# Design review: a nanobody against a PilX/PilW C-terminal domain

A site built mostly from loops poses an awkward chemical problem. Exposed backbone groups and acidic side chains need polar partners once they give up their water, while the prolines and aromatic rings among them suit nonpolar cover. The PilX/PilW C-terminal domain-containing protein of Methylocucumis oryzae presents such a mixed surface, and the binder here is a 113-residue nanobody (VHH).

Target sequence: MAGNMRDYNIALQAAEAGIRDAEQDITNQMNPNHRFCKSSGFAPDCGFTTAQTSDDGLCTNNGGYSPDVRTALTNGFCPTPPPNANIAVVCLPAIADPFNGPPSVVYGTFTGARPLPQVSAQPRYLIEAYQSPTQTAGNKIPFYYYRITVKAQGLNPATVVWLHSVFKIPNHSQC

Starting nanobody: DVQLVESGGGLVQPGGSLRLSCAASESTIANRGMAWYRQGPGEQRELVAVIRADGVTAYADSVKGRFTISRDNAKNMVYLLMSNLRPEDTAVYYCNRGLFGPWGQGTQVTVSS

Folding the sequences together gives this model.
Amino acid sequence: MAGNMRDYNIALQAAEAGIRDAEQDITNQMNPNHRFCKSSGFAPDCGFTTAQTSDDGLCTNNGGYSPDVRTALTNGFCPTPPPNANIAVVCLPAIADPFNGPPSVVYGTFTGARPLPQVSAQPRYLIEAYQSPTQTAGNKIPFYYYRITVKAQGLNPATVVWLHSVFKIPNHSQC
Amino acid sequence: DVQLVESGGGLVQPGGSLRLSCAASESTIANRGMAWYRQGPGEQRELVAVIRADGVTAYADSVKGRFTISRDNAKNMVYLLMSNLRPEDTAVYYCNRGLFGPWGQGTQVTVSS
């Protein structure tokens, strides 16, 4: 029991590191590999390919808000549209094992962070962009929010932690 | 930035068919996912179909079974074959790679008797 709790805390701290790495990936303009202004990113398929590319892990969910992208990508899902939205939704195709390979991103890939010590695998993440639920009159450019989903593991590969974080990037349109 | 040019729209009767084309100005669409969107009068732009780099496809429920997305990477082309068209399919159709890419002018599809 004590060993399982310690390993859970290792996995939790690795997941928190994954959250910070993903935020740096898309916000840190001092990093030459950052993806803040990537014009081809944030696609319905999360940039999926059979090999890791510079688009991988950047998702959009067709204006709907999904409570659990890991389940959606693994099993296929139909995002629920926001209330009062008259938007058809596209069910995302299933992706086999999406947090053990493409399209998820390995910790440090776009930030250059050194690998985390004492974990059975480096954290992997996806970043979703989604629109503000409200559009004001005269405003043609919606605000976007980002949700990060991280899978992390402890020393034991069976110890898995999932974290989500939501944040807003100010002035994203300045790219 | 890649320029995307949509074509193949037109006026068609209910039950008819059209094939839309999306030409990319550069070969940057190879091995990447592509999508078709549409926007009806006074409506928000909605996702219609997706094709992943590995060829897996997905569709909005309203078009499933009637529309087919495909690609020809050698020609830098993405297609949307629309069959059994209905008046509610009337919209400007756009192709794009991602949420923040530049949008073209689209191609108008009008379905009316």

All structures and outcomes here are computational predictions for the interface, not measurements. Numbering runs sequentially along each chain and follows no antibody scheme. Each variant is made from, and compared with, the baseline, meaning the best design up to that point.

## CDR1 and CDR3 near the target's aspartates

Think of arginine 32 to tyrosine as a large downgrade to predicted binding. In the baseline, this CDR1 arginine forms a salt bridge with target Asp55. With tyrosine, the nanobody cannot be placed reliably on the target, so there are no new contacts to read. A likely cause is the missing positive charge, since a neutral phenol cannot form an ion pair with a carboxylate.

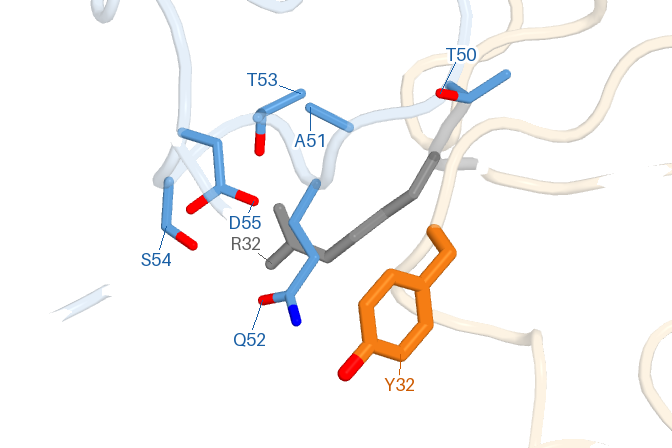
Arginine 32 to tyrosine near target Thr50 through Asp55, with the old side chain gray, the new one orange and target residues blue. In every panel, a dashed line is a polar contact in that particular model; some don't hold up in repeat predictions, and the text doesn't count them.

Taken alone, glycine 33 to arginine may well bind far less tightly than the baseline, according to the prediction. Gly33, also in CDR1, only grazes target Asp45, and the variant has no dependable bound arrangement. A nearby carboxylate might seem to invite arginine, but this position probably lacks room for a side chain or needs glycine's backbone freedom.

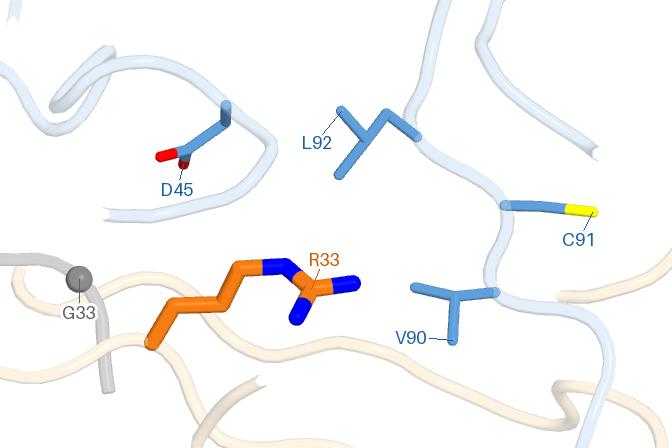
Glycine 33 to arginine, with target Asp45, Val90, Cys91 and Leu92.

The arginine 97 to alanine variant shows sharply reduced binding in the model. This CDR3 arginine makes only glancing contact with target Ser40 and Ala43, yet the complex becomes uncertain without it. Those contacts do not explain so large a loss, though the charge may matter at a site bearing aspartates.

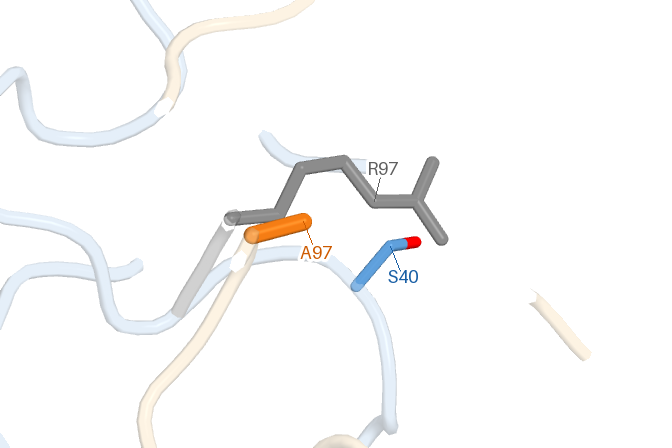
Arginine 97 to alanine beside target Ser40.

Think of arginine 32 to histidine, tyrosine 59 to leucine and leucine 99 to glutamine, made together, as a severe setback for predicted binding. In the baseline, Arg32 pairs with target Asp55, and Tyr59 in CDR2 brushes target Val89 through Cys91. Leu99 in CDR3 shares a backbone hydrogen bond with target Phe42 and rests against Thr60, Ala129 and Tyr144. The variant yields no trustworthy structure. Lost charge at 32 and added polarity at 99 are both plausible causes, but they cannot be separated. The starting design remains the baseline.

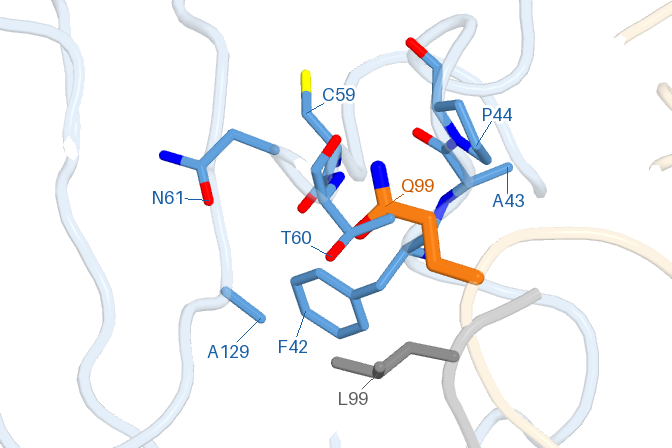
Leucine 99 to glutamine, laid onto the earlier design's pose, near target Phe42, Thr60 and Ala129.

Taken together, alanine 30 to serine and arginine 32 to lysine are predicted to bind more tightly than the baseline. Neither residue at 30 holds a steady contact, and Lys32 keeps the salt bridge to target Asp55. CDR3 adjusts: Leu99 trades target Thr60 for Tyr130, and Phe100 gains target Ala129. The result fits a need for positive charge at 32, although neither substitution can claim the gain alone. Both carry forward.

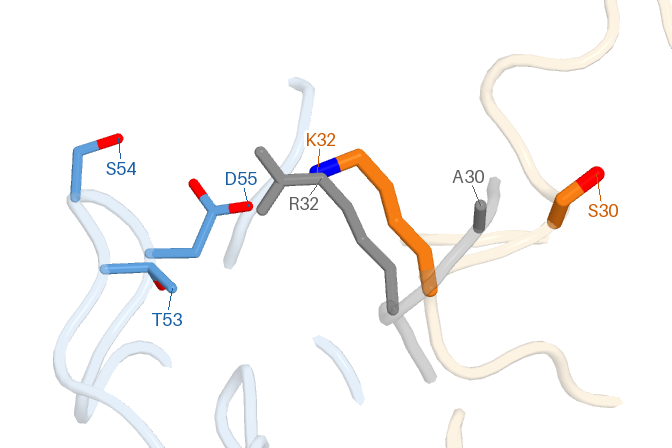
Arginine 32 to lysine and alanine 30 to serine, with target Thr53, Ser54 and Asp55.

## The CDR loops around target Phe42, Asp45 and Phe48

The variant combining alanine 53 to proline with tyrosine 59 to glycine shows essentially unchanged predicted binding. Ala53 skims target Phe48, and proline adds only a faint touch on Asp45. Tyr59 lightly meets target Val89 and Val90, while glycine keeps just the latter. Both CDR2 positions appear peripheral, which may explain their tolerance of such different shapes. Neither substitution is kept.

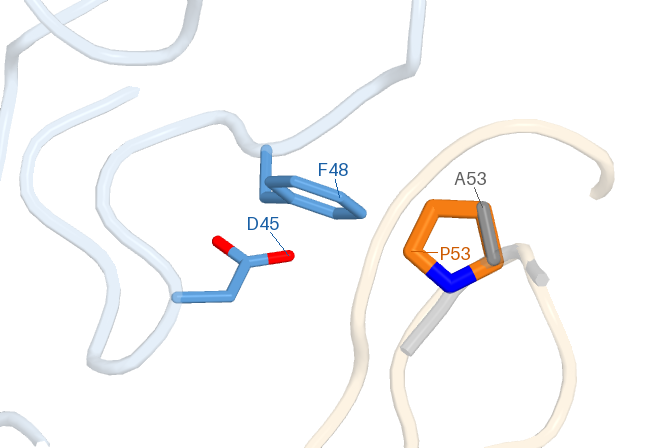
Alanine 53 to proline, with target Asp45 and Phe48.

Think of glycine 33 to proline as a major loss of expected affinity. Glycine's slight contact with target Asp45 gives way to a complex that cannot be modelled with confidence. Proline adds bulk, restricts the backbone and removes its amide hydrogen. Since arginine also fares badly here, the simplest inference is that glycine's small size or flexibility matters.

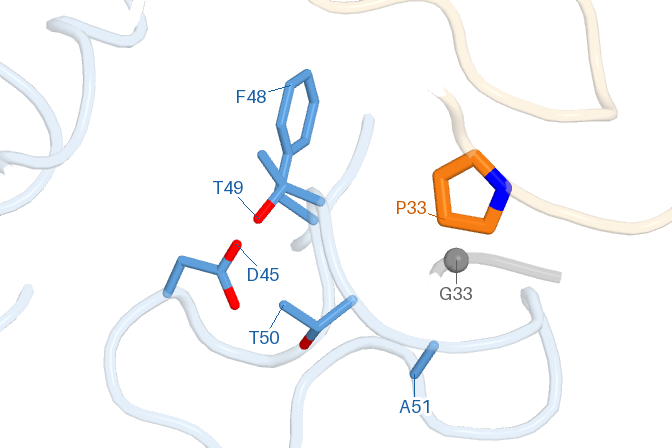
Glycine 33 to proline, with target Asp45 and Phe48 through Ala51.

On its own, leucine 99 to phenylalanine is expected to bind far less tightly than the baseline. Leucine bonds to the backbone of target Phe42 and lies against Ala129 and Tyr130. Phenylalanine keeps all of this and adds packing with target Phe42, Thr60, Gln131 and Tyr144. The contacts do not explain the loss. The rigid ring may crowd a space suited to leucine, so that touching more of the target brings a poorer fit.

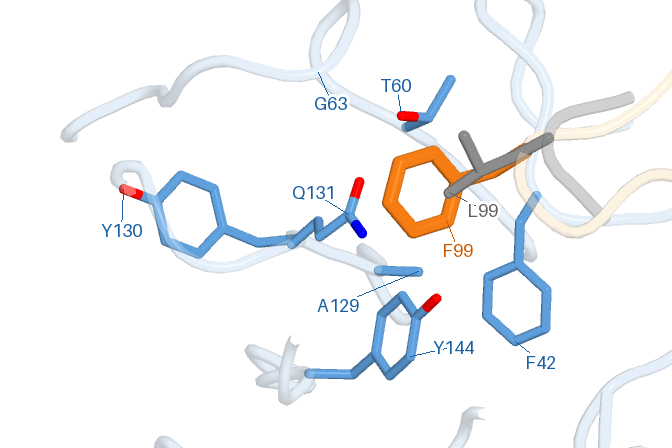
Leucine 99 to phenylalanine among target Phe42, Thr60, Ala129, Tyr130, Gln131 and Tyr144.

The arginine 52 to lysine variant shows greatly reduced computed binding. Arg52 in CDR2 lies against target Phe48, whereas the lysine version finds no reliable placement. Charge is conserved, so shape is the likelier issue: arginine's flat guanidinium group can cover an aromatic ring in a way that lysine's compact amine cannot. The baseline keeps Arg52.

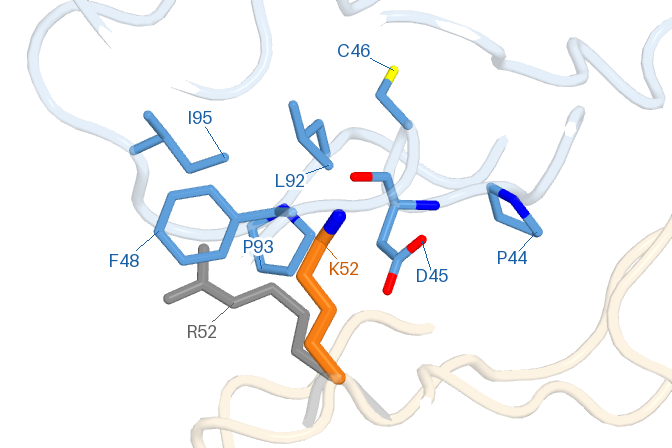
Arginine 52 to lysine, laid onto the earlier design's pose, near target Asp45, Phe48, Pro93 and Ile95.

## CDR2 beside target Pro93

Think of valine 56 to alanine with alanine 58 to valine as neutral for predicted binding. Shortening residue 56 removes its packing against target Pro93. Residue 58, which had only grazed target Val90, Cys91 and Pro93, now settles on that proline, and binder Arg52 gains a hydrogen bond to the backbone of target Ala94. The changes may offset each other, and the pair is not adopted.

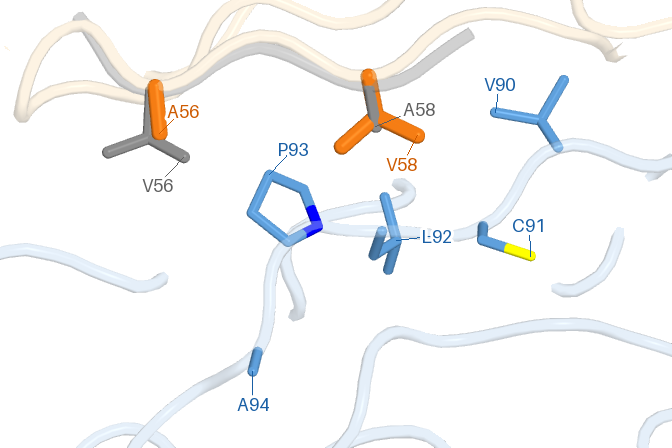
Alanine 58 to valine and valine 56 to alanine, with target Val90 through Ala94.

Taken alone, alanine 58 to valine may well bind more tightly than the baseline, the model suggests. Val58 again covers target Pro93, a natural nonpolar partner, and Arg52 again bonds to target Ala94. Binder Leu47 loses its packing with target Val90, as does binder Val56 with Pro93. Comparison with the preceding variant implies that alanine at 56 cancels the benefit, though the contacts do not show why. Val58 joins the baseline.

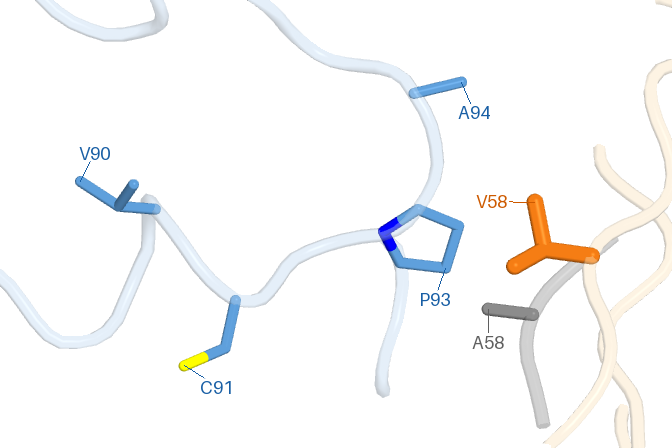
Alanine 58 to valine, with target Val90, Cys91, Pro93 and Ala94.

## CDR3 along target Ser39 to Asp45, and the CDR2 flank

The variant carrying alanine 53 to asparagine, arginine 97 to isoleucine and glycine 101 to histidine shows much weaker predicted binding. In the current baseline, Arg97 forms salt bridges with target Asp45 and Asp55, bonds to the Ser40 backbone, and lies against Ser40 and Ala43. Binder Gly101 shares a backbone hydrogen bond with target Ser39, while Ala53 merely brushes target Phe48 and Thr49. The variant has no credible bound structure. Losing Arg97 is the leading suspect, given the earlier alanine result, but the other substitutions may contribute.

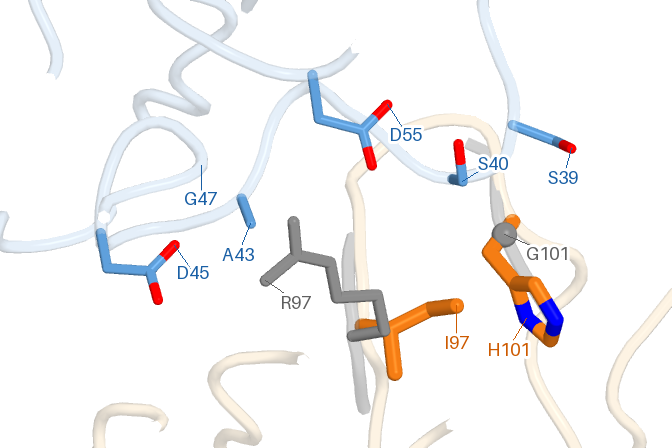
Arginine 97 to isoleucine and glycine 101 to histidine, with target Ser39, Ser40, Asp45 and Asp55.

Think of glycine 98 to tyrosine as a steep downgrade to modelled binding. Gly98 runs close along target Ser39, Gly41, Phe42 and Ala43, touching each lightly, and with tyrosine the binding mode is unresolved. A large ring probably prevents the close approach that neighbouring CDR3 residues need for their backbone hydrogen bonds.

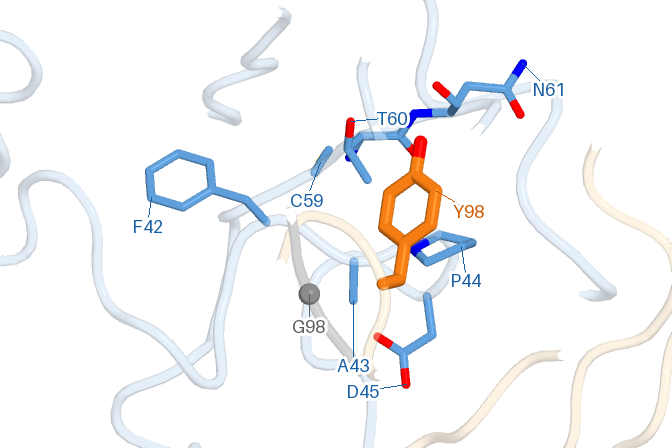
Glycine 98 to tyrosine, laid onto the earlier design's pose, near target Phe42 through Asp45 and Cys59 through Asn61.

As a set, arginine 52 to serine, valine 58 to isoleucine and leucine 99 to isoleucine are predicted to bind far less tightly than the baseline. Serine gives up arginine's packing with target Phe48 and its hydrogen bonds to the Pro93 and Ala94 backbone. Ile58 scarcely meets target Pro93. Ile99 keeps most of leucine's contacts but loses target Gly64, and framework Gln44 gains packing and a hydrogen bond with target Pro133. The emptied position 52 is a plausible cause, although no substitution is isolated. None is retained.

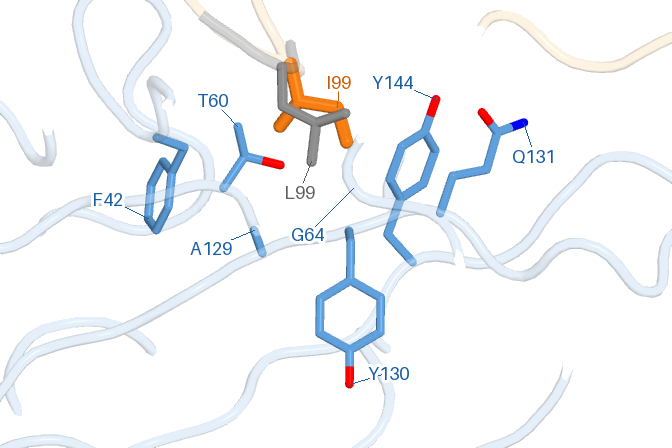
Leucine 99 to isoleucine, with target Phe42, Gly64, Ala129, Tyr130 and Tyr144.

## The rings of target Pro93, Phe42 and Phe48

The valine 58 to tyrosine variant shows about the same predicted binding as the baseline. Both side chains rest on target Pro93, and the larger one finds no additional partner. The position seems open enough to accept a ring without profiting from it, so valine stays.

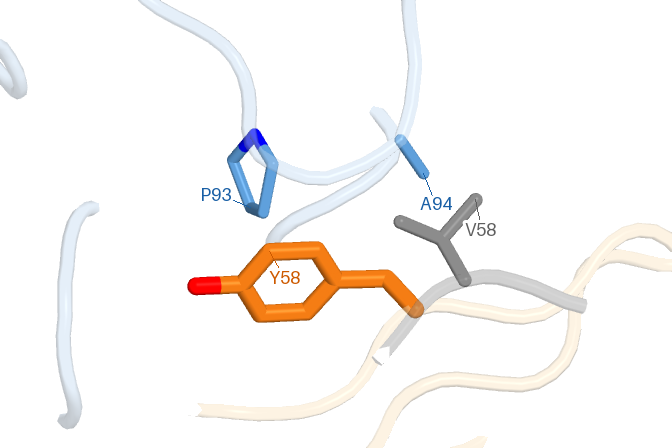
Valine 58 to tyrosine beside target Pro93 and Ala94.

Think of phenylalanine 100 to tryptophan as a large downgrade to computed binding. Phe100 in CDR3 nestles among target Cys37, Phe42, Ala129, Tyr144 and Cys175. Tryptophan keeps Phe42 and Tyr144 but exchanges the rest for Ser39 and His172, forming a hydrogen bond with the histidine. The larger indole apparently fits this nonpolar hollow poorly, and the new bond does not compensate. Phe100 remains.

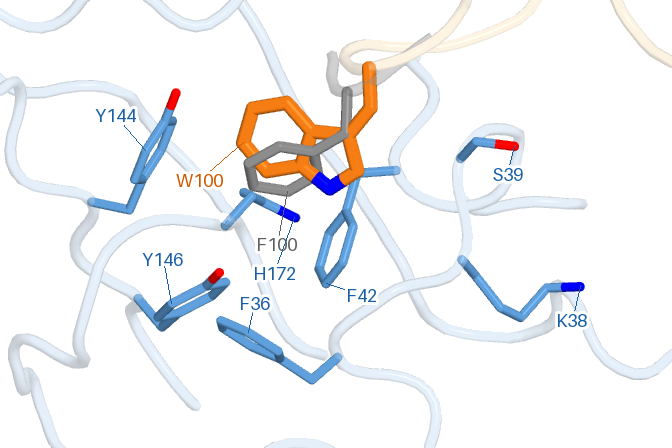
Phenylalanine 100 to tryptophan, with target Ser39, Phe42, Tyr144 and His172.

Together, methionine 34 to isoleucine, arginine 52 to tyrosine and aspartate 54 to threonine may well bind more tightly than the baseline, by prediction. Residue 34 in CDR1 has no steady target contact in either form. Tyr52 loses arginine's backbone hydrogen bonds but keeps target Phe48 and also packs against Asp45, Ala94 and Ile95. Thr54 sits on Phe48, which aspartate only grazed. Binder Asp1 gains a hydrogen bond to target Ser39, and binder Ala35 meets target Pro44. A flat group at 52 and an uncharged neighbour plausibly suit this patch, but the credit is shared. All three carry forward.

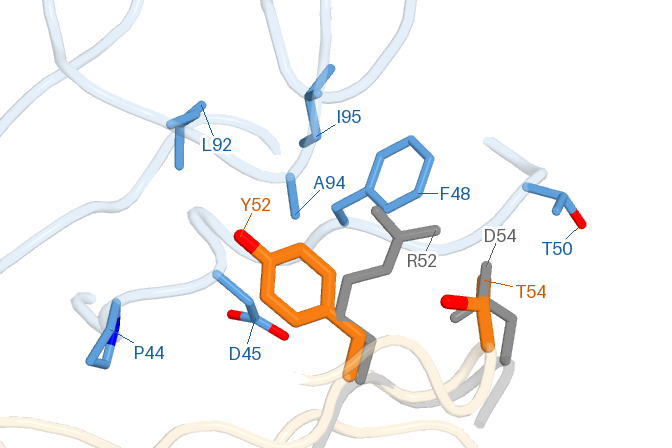
Arginine 52 to tyrosine and aspartate 54 to threonine, with target Pro44, Asp45, Phe48, Ala94 and Ile95.

## The interface as a whole

The best design combines Ser30, Lys32, Ile34, Tyr52, Thr54 and Val58. It is predicted to bind far better than the starting nanobody, and its interface is modelled with confidence.

Final nanobody: DVQLVESGGGLVQPGGSLRLSCAASESTISNKGIAWYRQGPGEQRELVAVIYATGVTVYADSVKGRFTISRDNAKNMVYLLMSNLRPEDTAVYYCNRGLFGPWGQGTQVTVSS

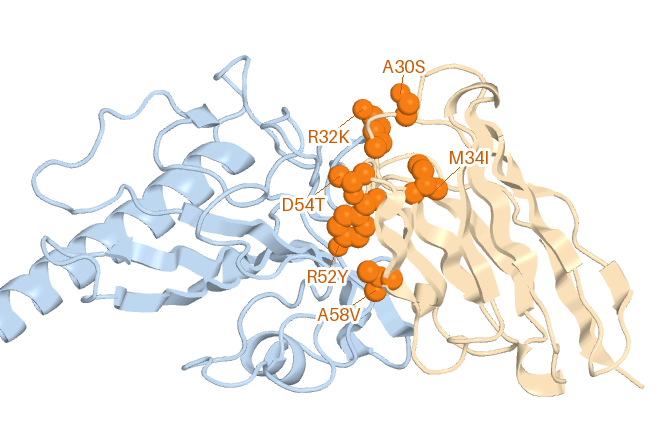
The final complex, with the target pale blue, the binder pale orange and side chains that differ from the start as orange spheres.

The predictions favor a binder anchored by CDR3. Arg97 supplies positive charge to target Asp45 and Asp55, Leu99 pairs with the target's Phe42 backbone while packing against Ala129 and Tyr144, and Phe100 fills the adjoining nonpolar hollow. Around this core, binder Ala35, Leu47 and Val50 cover target Pro44, and framework Tyr37 and Gln44 meet the target's Asn62 to Tyr65 loop.

In CDR2, they favor a broad, flat side chain at 52 against target Phe48, best seen as tyrosine alongside Thr54 and Ile34. Valine or tyrosine suits position 58, and a positive residue suits 32 in CDR1, although neither position is among the final model's steady contacts.

The predictions argue against replacing Gly33 or Gly98, removing the charge at 32 or 97, putting lysine at 52, or enlarging the side chains at 99 and 100. They favor a close fit at those positions even when a bigger residue offers extra contacts.